# Mutating a nanobody against a Methylopila toxin

The target was a toxin from Methylopila: MAYRTTAAAKADLFALFRYGVENFGVAKADAYFSDLLDALDLVSDAPGVGVARPELDPPCRVLFHRLHAIYYGVESDGGVLILRVLHATRDWRRHL

The starting nanobody, numbered sequentially rather than by an antibody scheme: EVQLVESGGGLVQAGGSLRLSCVASGISVSRGMFAWYRQPPGNERDWVATIFEDDTDPADSVKGRFTVSRDNAKNTLYLQMNSLEPEDTATYYCWDSKRSIWGQGTLVTVSS

Predicted complex (target, then binder):
Amino acid sequence: MAYRTTAAAKADLFALFRYGVENFGVAKADAYFSDLLDALDLVSDAPGVGVARPELDPPCRVLFHRLHAIYYGVESDGGVLILRVLHATRDWRRHL
Amino acid sequence: EVQLVESGGGLVQAGGSLRLSCVASGISVSRGMFAWYRQPPGNERDWVATIFEDDTDPADSVKGRFTVSRDNAKNTLYLQMNSLEPEDTATYYCWDSKRSIWGQGTLVTVSS
């Protein structure tokens, strides 16, 4: 099943790609981002891989992938909605 | 086989406009993140703009002058370049982030 992204998650993806290009160069940014997109496909294919976080608002699942945390929900039809993609050292409560 | 083929490059005078096309085959431009890059003569490849679904993020150097779009029915990405300057002279490439695939490029020369 394909995933969908919120407006906030899209902004997160654009920001992390731009940051990577500006700070680490095109080649490293491309490799990291390709690997990140594979992780998004993984949560879409197997939504149970992330850790359930029912205490968050909205309640969601979280998969830690290298330097980032992928926050996502599973919809009633089994589809995945990517809520945020945040740097793993950030306070998730301030950004959700 | 998966291919990205750029076209639409050419010689244009400063201040002019040009639209580049990137036709994809074997993959869909409607899904994933795609980007335009450029390589000025004798320099390294620079990022130009990114598109993900219906949203875009242009580099600061081209913001307001370049616009990325796509036509899902034609499986094609576009780069509309306005107010061209000699420093925009480069070979322009489209790129598929998921598969790390580049096209062969199309040369844009902006004369003063």

Every structure and binding verdict here came from a prediction, not a measurement.

## P to G at position 58

P58, in the binder's CDR2, hydrogen-bonded through its backbone to target R18. The predicted binding outlook for glycine was likely neutral, so the starting design remained the reference, meaning the best design so far. G58 kept the hydrogen bond, which presumably had no need of the proline ring.

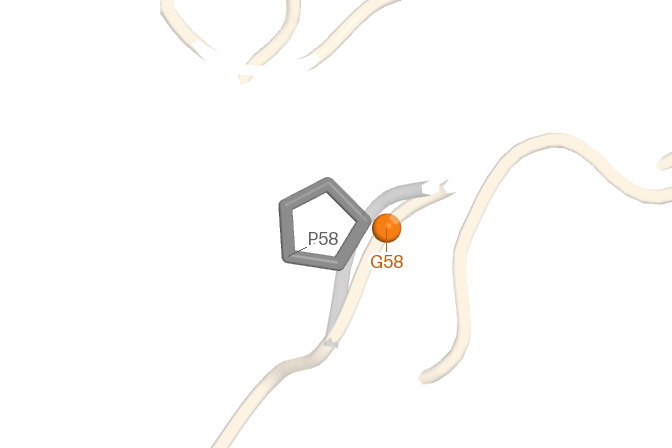
P to G at position 58, old residue in gray and new in orange, with no target residue (blue in these close-ups) near enough to draw. In every panel, a dashed line is a polar contact in that particular model; some don't hold up in repeat predictions, and the text doesn't count them.

## F to D at position 52 and E to H at position 53

In CDR2, F52 lay against target T5, K10, L13 and F14, while E53 formed a salt bridge with that same lysine. When both were changed, the predicted outcome was a steep decline in binding. The variant had no reliable pose to inspect. Putting a charge beside hydrophobic residues and removing a salt bridge could each have hurt.

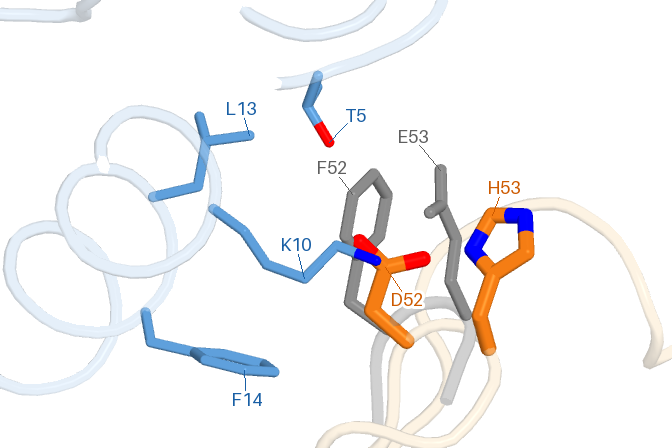
F to D at position 52 and E to H at position 53, with target T5, K10, L13 and F14.

## R to K at position 31

R31, in CDR1, had no consistent contact with the target. In terms of predicted binding, lysine was neither a gain nor a loss, and the reference stood. K31 found no lasting partner either, which likely explains the indifference.

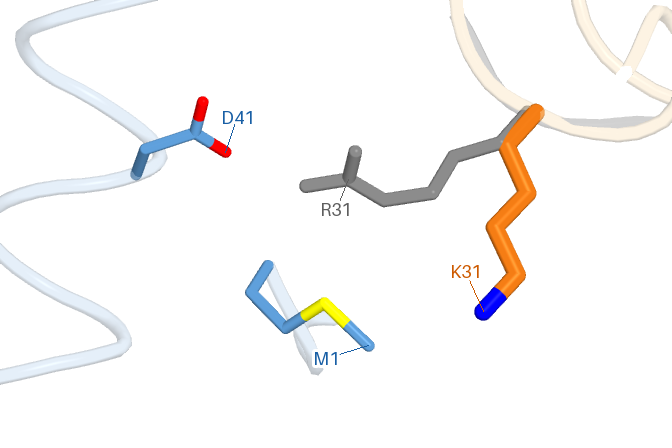
R to K at position 31, with target M1 and D41.

## D to I at position 55 and A to E at position 59

In CDR2, D55 paired with target K10 and leaned on target F14, while A59 only grazed target R18. The prediction flagged this variant as probably much looser than the reference. It could not be placed with confidence. Isoleucine cannot form a salt bridge, which is a plausible cause, but the mutation at 59 may have contributed.

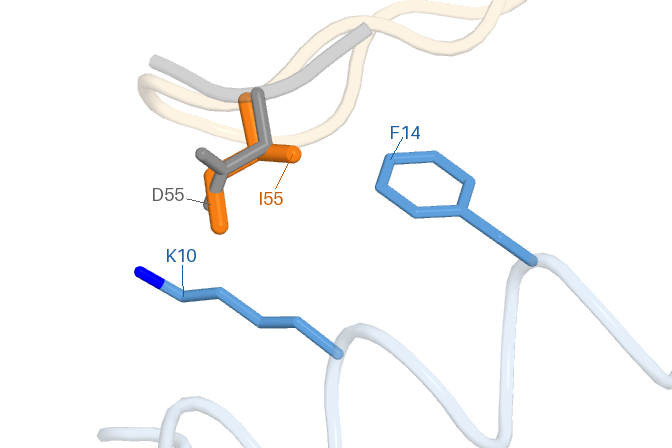
D to I at position 55, with target K10 and F14.

## D to G at position 57

D57, also in CDR2, rested on target F14 and formed a salt bridge with target R18. Predicted binding after this mutation was far weaker. No dependable pose emerged. Glycine offers neither charge nor side-chain packing, and it may also have loosened the loop.

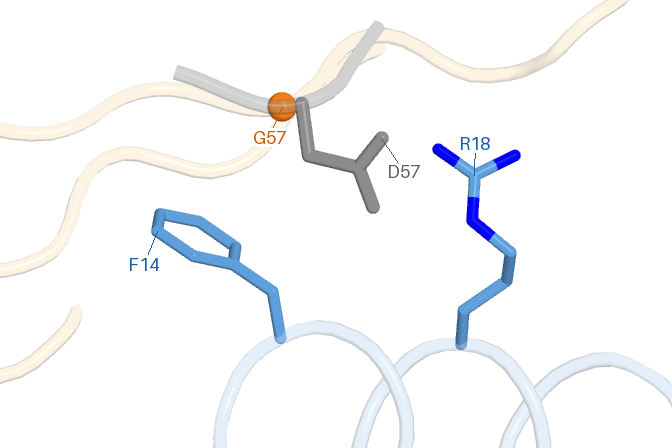
D to G at position 57, with target F14 and R18.

## K to R at position 98

K98, in CDR3, formed salt bridges with target D38 and D41, touched target L37 and made a backbone hydrogen bond to target S34. With arginine, the modelled association was on par with the reference, so lysine stayed. R98 held on to only target L37 and D41, suggesting that a long, positive side chain mattered more than the exact contacts.

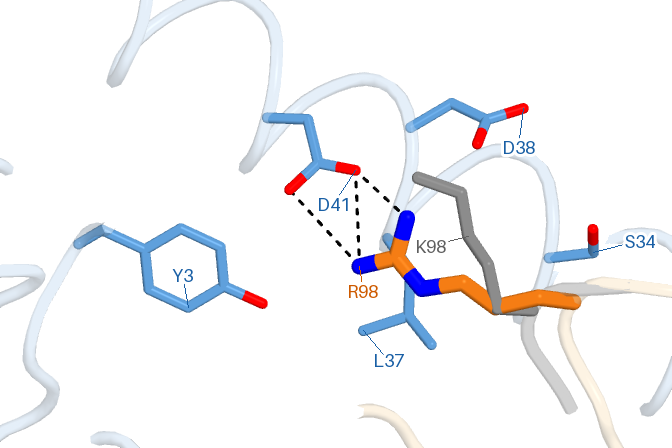
K to R at position 98, with target Y3, S34, L37, D38 and D41.

## D to E at position 57

This mutation lengthened the binder's acidic side chain that met target F14 and R18. The predicted binding outlook was likely negative. The variant settled into no trustworthy pose. Since glutamate keeps the charge and adds just one methylene group, the site probably depended on aspartate's shorter reach too.

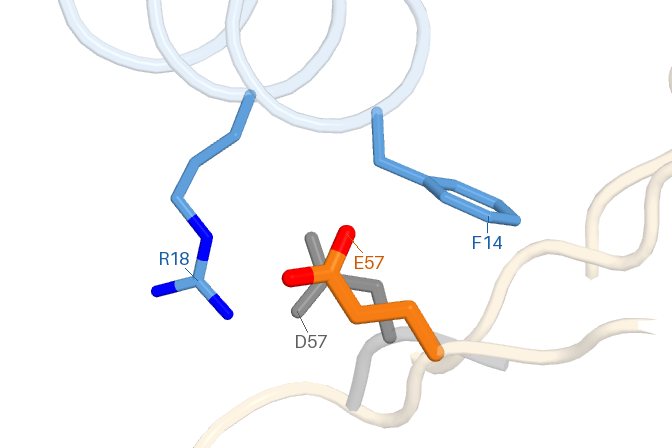
D to E at position 57, with target F14 and R18.

## F to I at position 52

The ring of binder F52 sat among target T5, K10, L13 and F14. Changing it to isoleucine improved predicted binding, and this variant became the reference.

I52 still touched target K10, L13 and F14 but not T5, and binder M33 lost contact with target F14. Those losses do not explain a gain. Perhaps the aromatic ring had been too bulky for a comfortable fit.

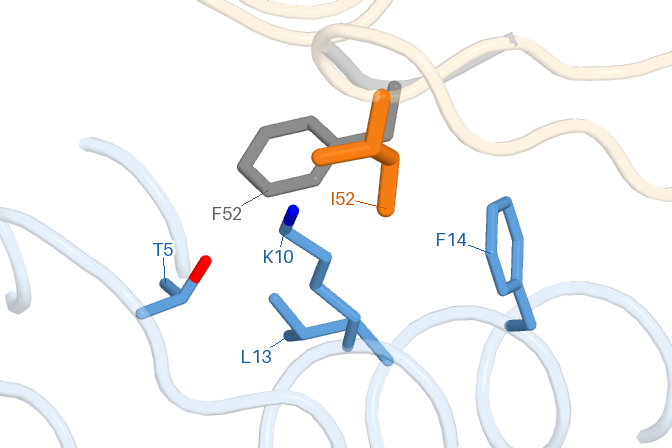
F to I at position 52, with target T5, K10, L13 and F14.

## T to Y at position 56 and S to T at position 100

T56 in CDR2 only brushed target F14, and S100 in CDR3 did the same to target S34. In terms of computed binding, the pair was an improvement over the reference, and both mutations were carried forward.

The new residues stayed just as peripheral. Elsewhere, binder W47 reached target V21 and binder T50 reached target F17, while binder E53 and D55 lost their packing against target K10 and binder W95 lost a hydrogen bond to target D30. The benefit may have been indirect, and neither mutation could be credited alone.

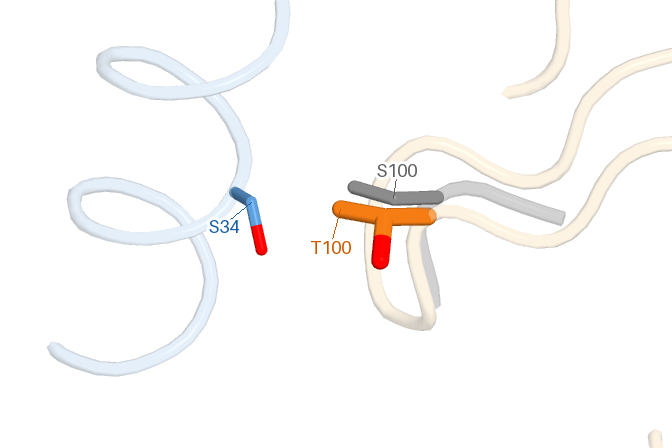
S to T at position 100, with target S34.

## I to S at position 52

Binder I52 contacted target K10, L13 and F14. Serine was flagged as probably indistinguishable from the reference in predicted binding, so isoleucine stayed.

S52 gave up target L13, but binder M33 picked up target L13 and F14, and binder D55 again lay against target K10. Binder M33, T50 and W95 all lost target F17. Neighbors apparently compensated for the small side chain, so a large hydrophobic residue seemed unnecessary here.

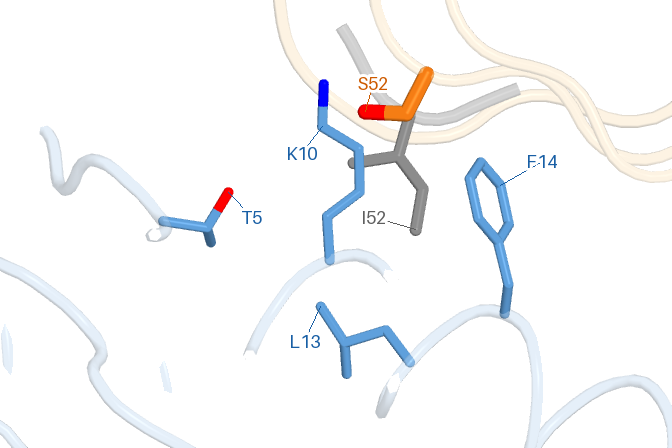
I to S at position 52, with target T5, K10, L13 and F14.

## G to I at position 32 and D to V at position 57

G32, in CDR1, had no regular target partner, whereas D57 engaged target F14 and R18. Predicted binding after the two mutations was much weaker.

V57 kept target F14 but lost the salt bridge, and I32 made no stable contact. Binder M33 replaced K98 against target L37. The missing charge probably hurt, and bulk at 32 may have added strain.

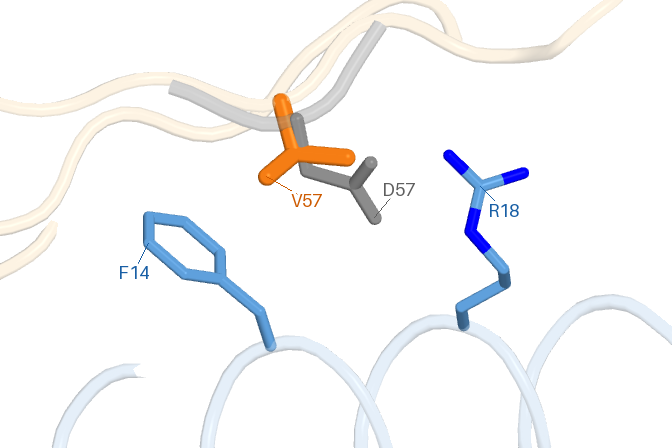
D to V at position 57, with target F14 and R18.

## D to I at position 57

Here binder D57, the partner of target F14 and R18, was replaced on its own. For the binder carrying isoleucine, the modelled association was disfavored relative to the reference.

I57 lay against target F14, F17 and R18, but the pose shifted. Although new contacts formed elsewhere, framework Y37 lost target V26 and its hydrogen bond to target D30, and framework W47 lost target R18. Extra hydrophobic contact seemingly could not replace a salt bridge that helped position the binder.

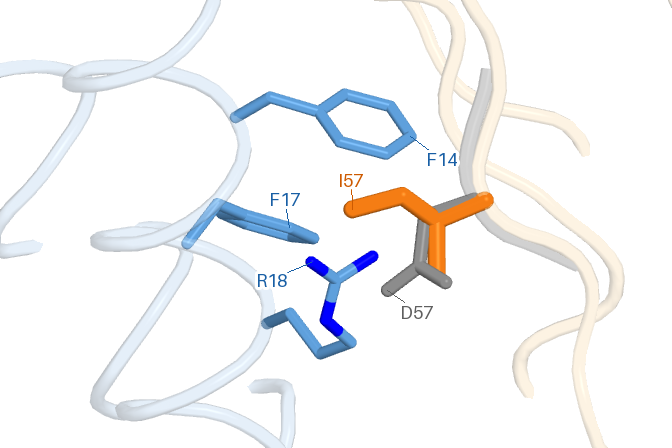
D to I at position 57, with the old binder laid onto the new pose beside target F14, F17 and R18.

## I to T at position 52 and Y to P at position 56

Binder I52 nestled against target K10, L13 and F14, while binder Y56 merely skimmed the last of these. The predicted binding outlook was likely strongly negative. No convincing pose was found. Because serine had been tolerated at 52, proline distorting CDR2 was the likelier cause, though it was never tested alone.

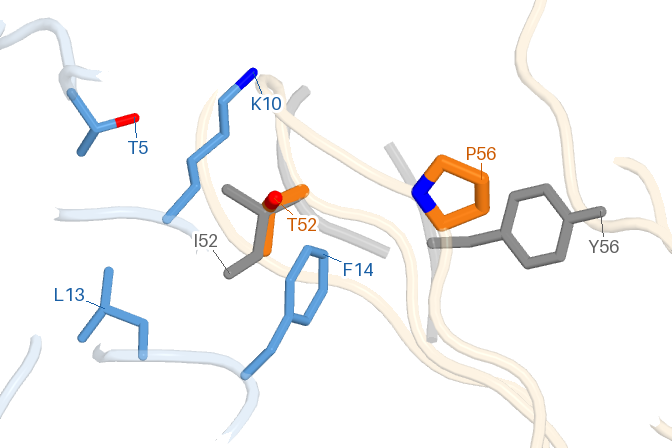
I to T at position 52 and Y to P at position 56, laid onto the earlier design's pose beside target T5, K10, L13 and F14.

## Y to I at position 56

Binder Y56 made only glancing contact with target F14. It was changed to isoleucine, and the predicted outcome was a decline in binding.

I56 was equally marginal. Binder T50 lost target F17, while binder D55 gained packing against target K10. The contacts offered no clear explanation, though tyrosine may have supported a favorable loop shape.

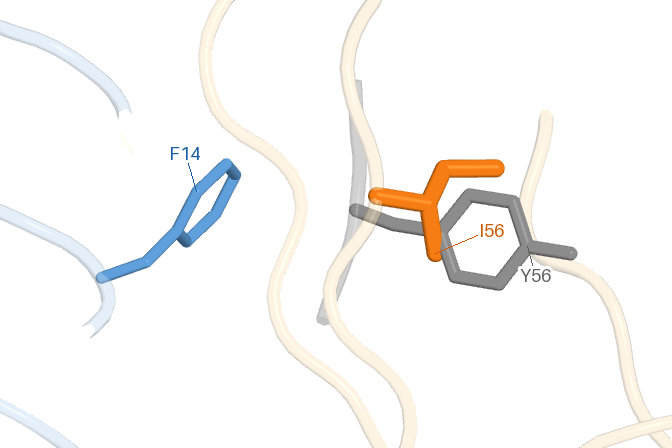
Y to I at position 56, with target F14.

## D to M at position 57 and W to T at position 95

Binder D57 met target F14 and R18, and W95 in CDR3 lay against target F17 and D30. In terms of predicted binding, this variant was a step backward from the reference.

M57 touched target F14, F17 and R18 without a salt bridge, and T95 had no persistent contact. Binder Y37 and W47 also lost target V26 and R18, respectively. Losing either the charge or the broad indole ring could have been responsible.

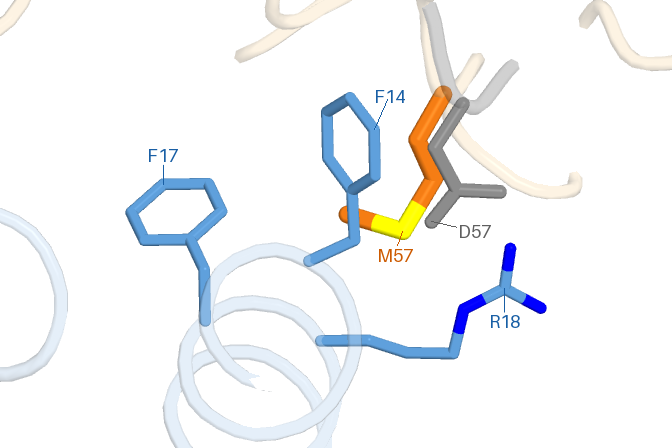
D to M at position 57, with target F14, F17 and R18.

## K to T at position 98 and T to V at position 100

Binder K98 contacted target S34 and L37 and paired with target D38 and D41, while binder T100 hardly reached that serine. The prediction flagged the variant as probably looser than the reference.

T98 only grazed target S34 and V100 had no regular partner, although binder S97 gained a backbone hydrogen bond to target S34. The lost salt bridges were the likeliest cause, but the two mutations were not separated.

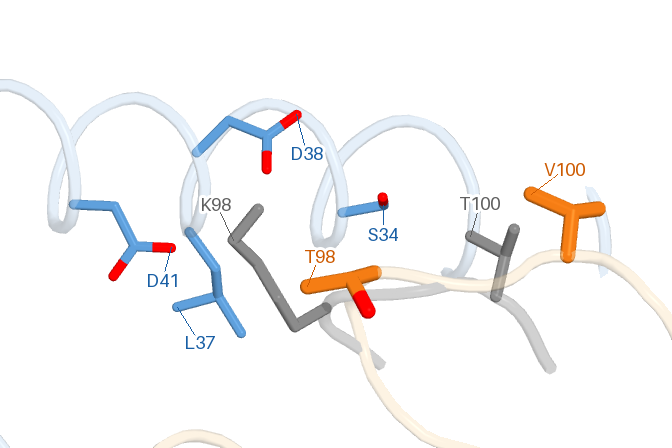
K to T at position 98 and T to V at position 100, with target S34, L37, D38 and D41.

## G to V at position 32 and D to Y at position 57

Binder G32 made no sustained contact, while binder D57 sat on target F14 and paired with target R18. Computed binding after these mutations was far weaker.

Y57 retained only target F14, and V32 gained no partner. Binder W47 traded target R18 and V21 for F14, which binder T50 lost, while binder E53 added contacts with target T5 and K10. The absent salt bridge was again a suspect, alongside crowding at either position.

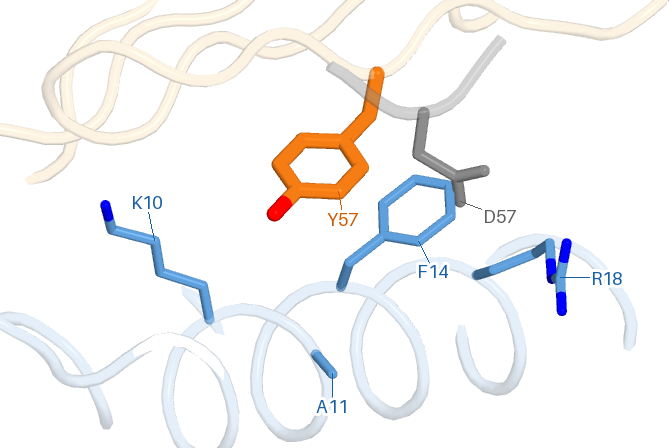
D to Y at position 57, with target K10, A11, F14 and R18.

## S to F at position 97

S97, in CDR3, only lightly touched target S34 and L37. For the binder carrying phenylalanine, the predicted association was strongly favored, and this variant became the reference.

F97 fitted against target F17, D30, F33 and L37 and made a backbone hydrogen bond to target S34. Binder M33, T50 and W95 gave up target F17, and M33 now reached target L13 and L37. The ring probably filled a largely hydrophobic hollow that serine was too small and polar to occupy.

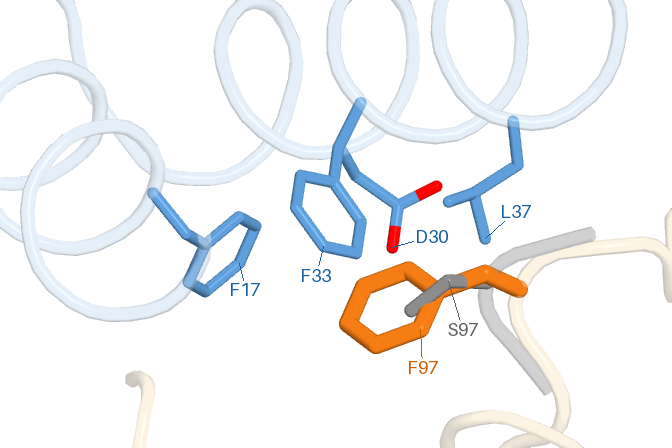
S to F at position 97, with target F17, D30, F33 and L37.

## E to D at position 53

Binder E53 formed a salt bridge with target K10. The predicted binding outlook for aspartate was likely neutral, and glutamate was kept. The shorter D53 lost the bridge and scarcely reached target T5 and K10. That pairing seemed dispensable, perhaps because binder D55 could serve the same lysine.

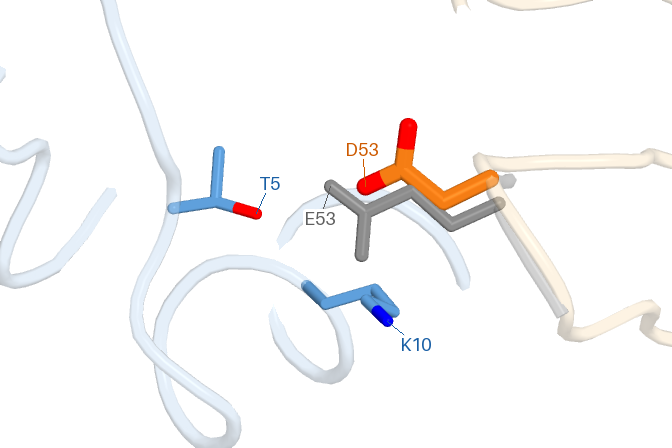
E to D at position 53, with target T5 and K10.

## What the predictions favored

The best design carried F to I at position 52, T to Y at position 56, S to F at position 97 and S to T at position 100. Its predicted binding was far better than that of the starting nanobody, and its interface was modelled with confidence.

Its sequence: EVQLVESGGGLVQAGGSLRLSCVASGISVSRGMFAWYRQPPGNERDWVATIIEDDYDPADSVKGRFTVSRDNAKNTLYLQMNSLEPEDTATYYCWDFKRTIWGQGTLVTVSS

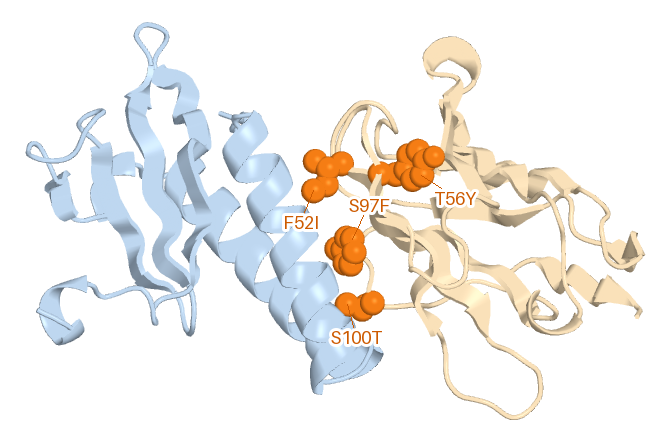
The final complex, with the target pale blue, the binder pale orange and the side chains that differ from the start as orange spheres.

The predictions favored a hydrophobic center flanked by complementary charges. An aromatic ring at binder position 97, against target F17, F33 and L37, gave the largest gain. Binder M33, Y37, W47, T50 and W95 supplied the surrounding contacts, though none was mutated alone. At position 52, facing target L13 and F14, isoleucine outperformed phenylalanine, and serine did about as well as isoleucine.

On one flank, the predictions favored aspartate at binder position 57 for target R18: every variant replacing it fared worse, even with glutamate. On the other, they accepted lysine or arginine at 98, beside target D38 and D41. Tyrosine was preferred to isoleucine at 56, and an acid at 55 for target K10 looked worth keeping, although that evidence came from a double mutation. Positions 31, 53 and 58 tolerated the single mutations tried.

The main thing to avoid was trading the charges at 55, 57 or 98 for neutral side chains. Bulk at 32, an acid at 52, proline at 56 and a small residue at 95 were also suspect, but each appeared only alongside another mutation.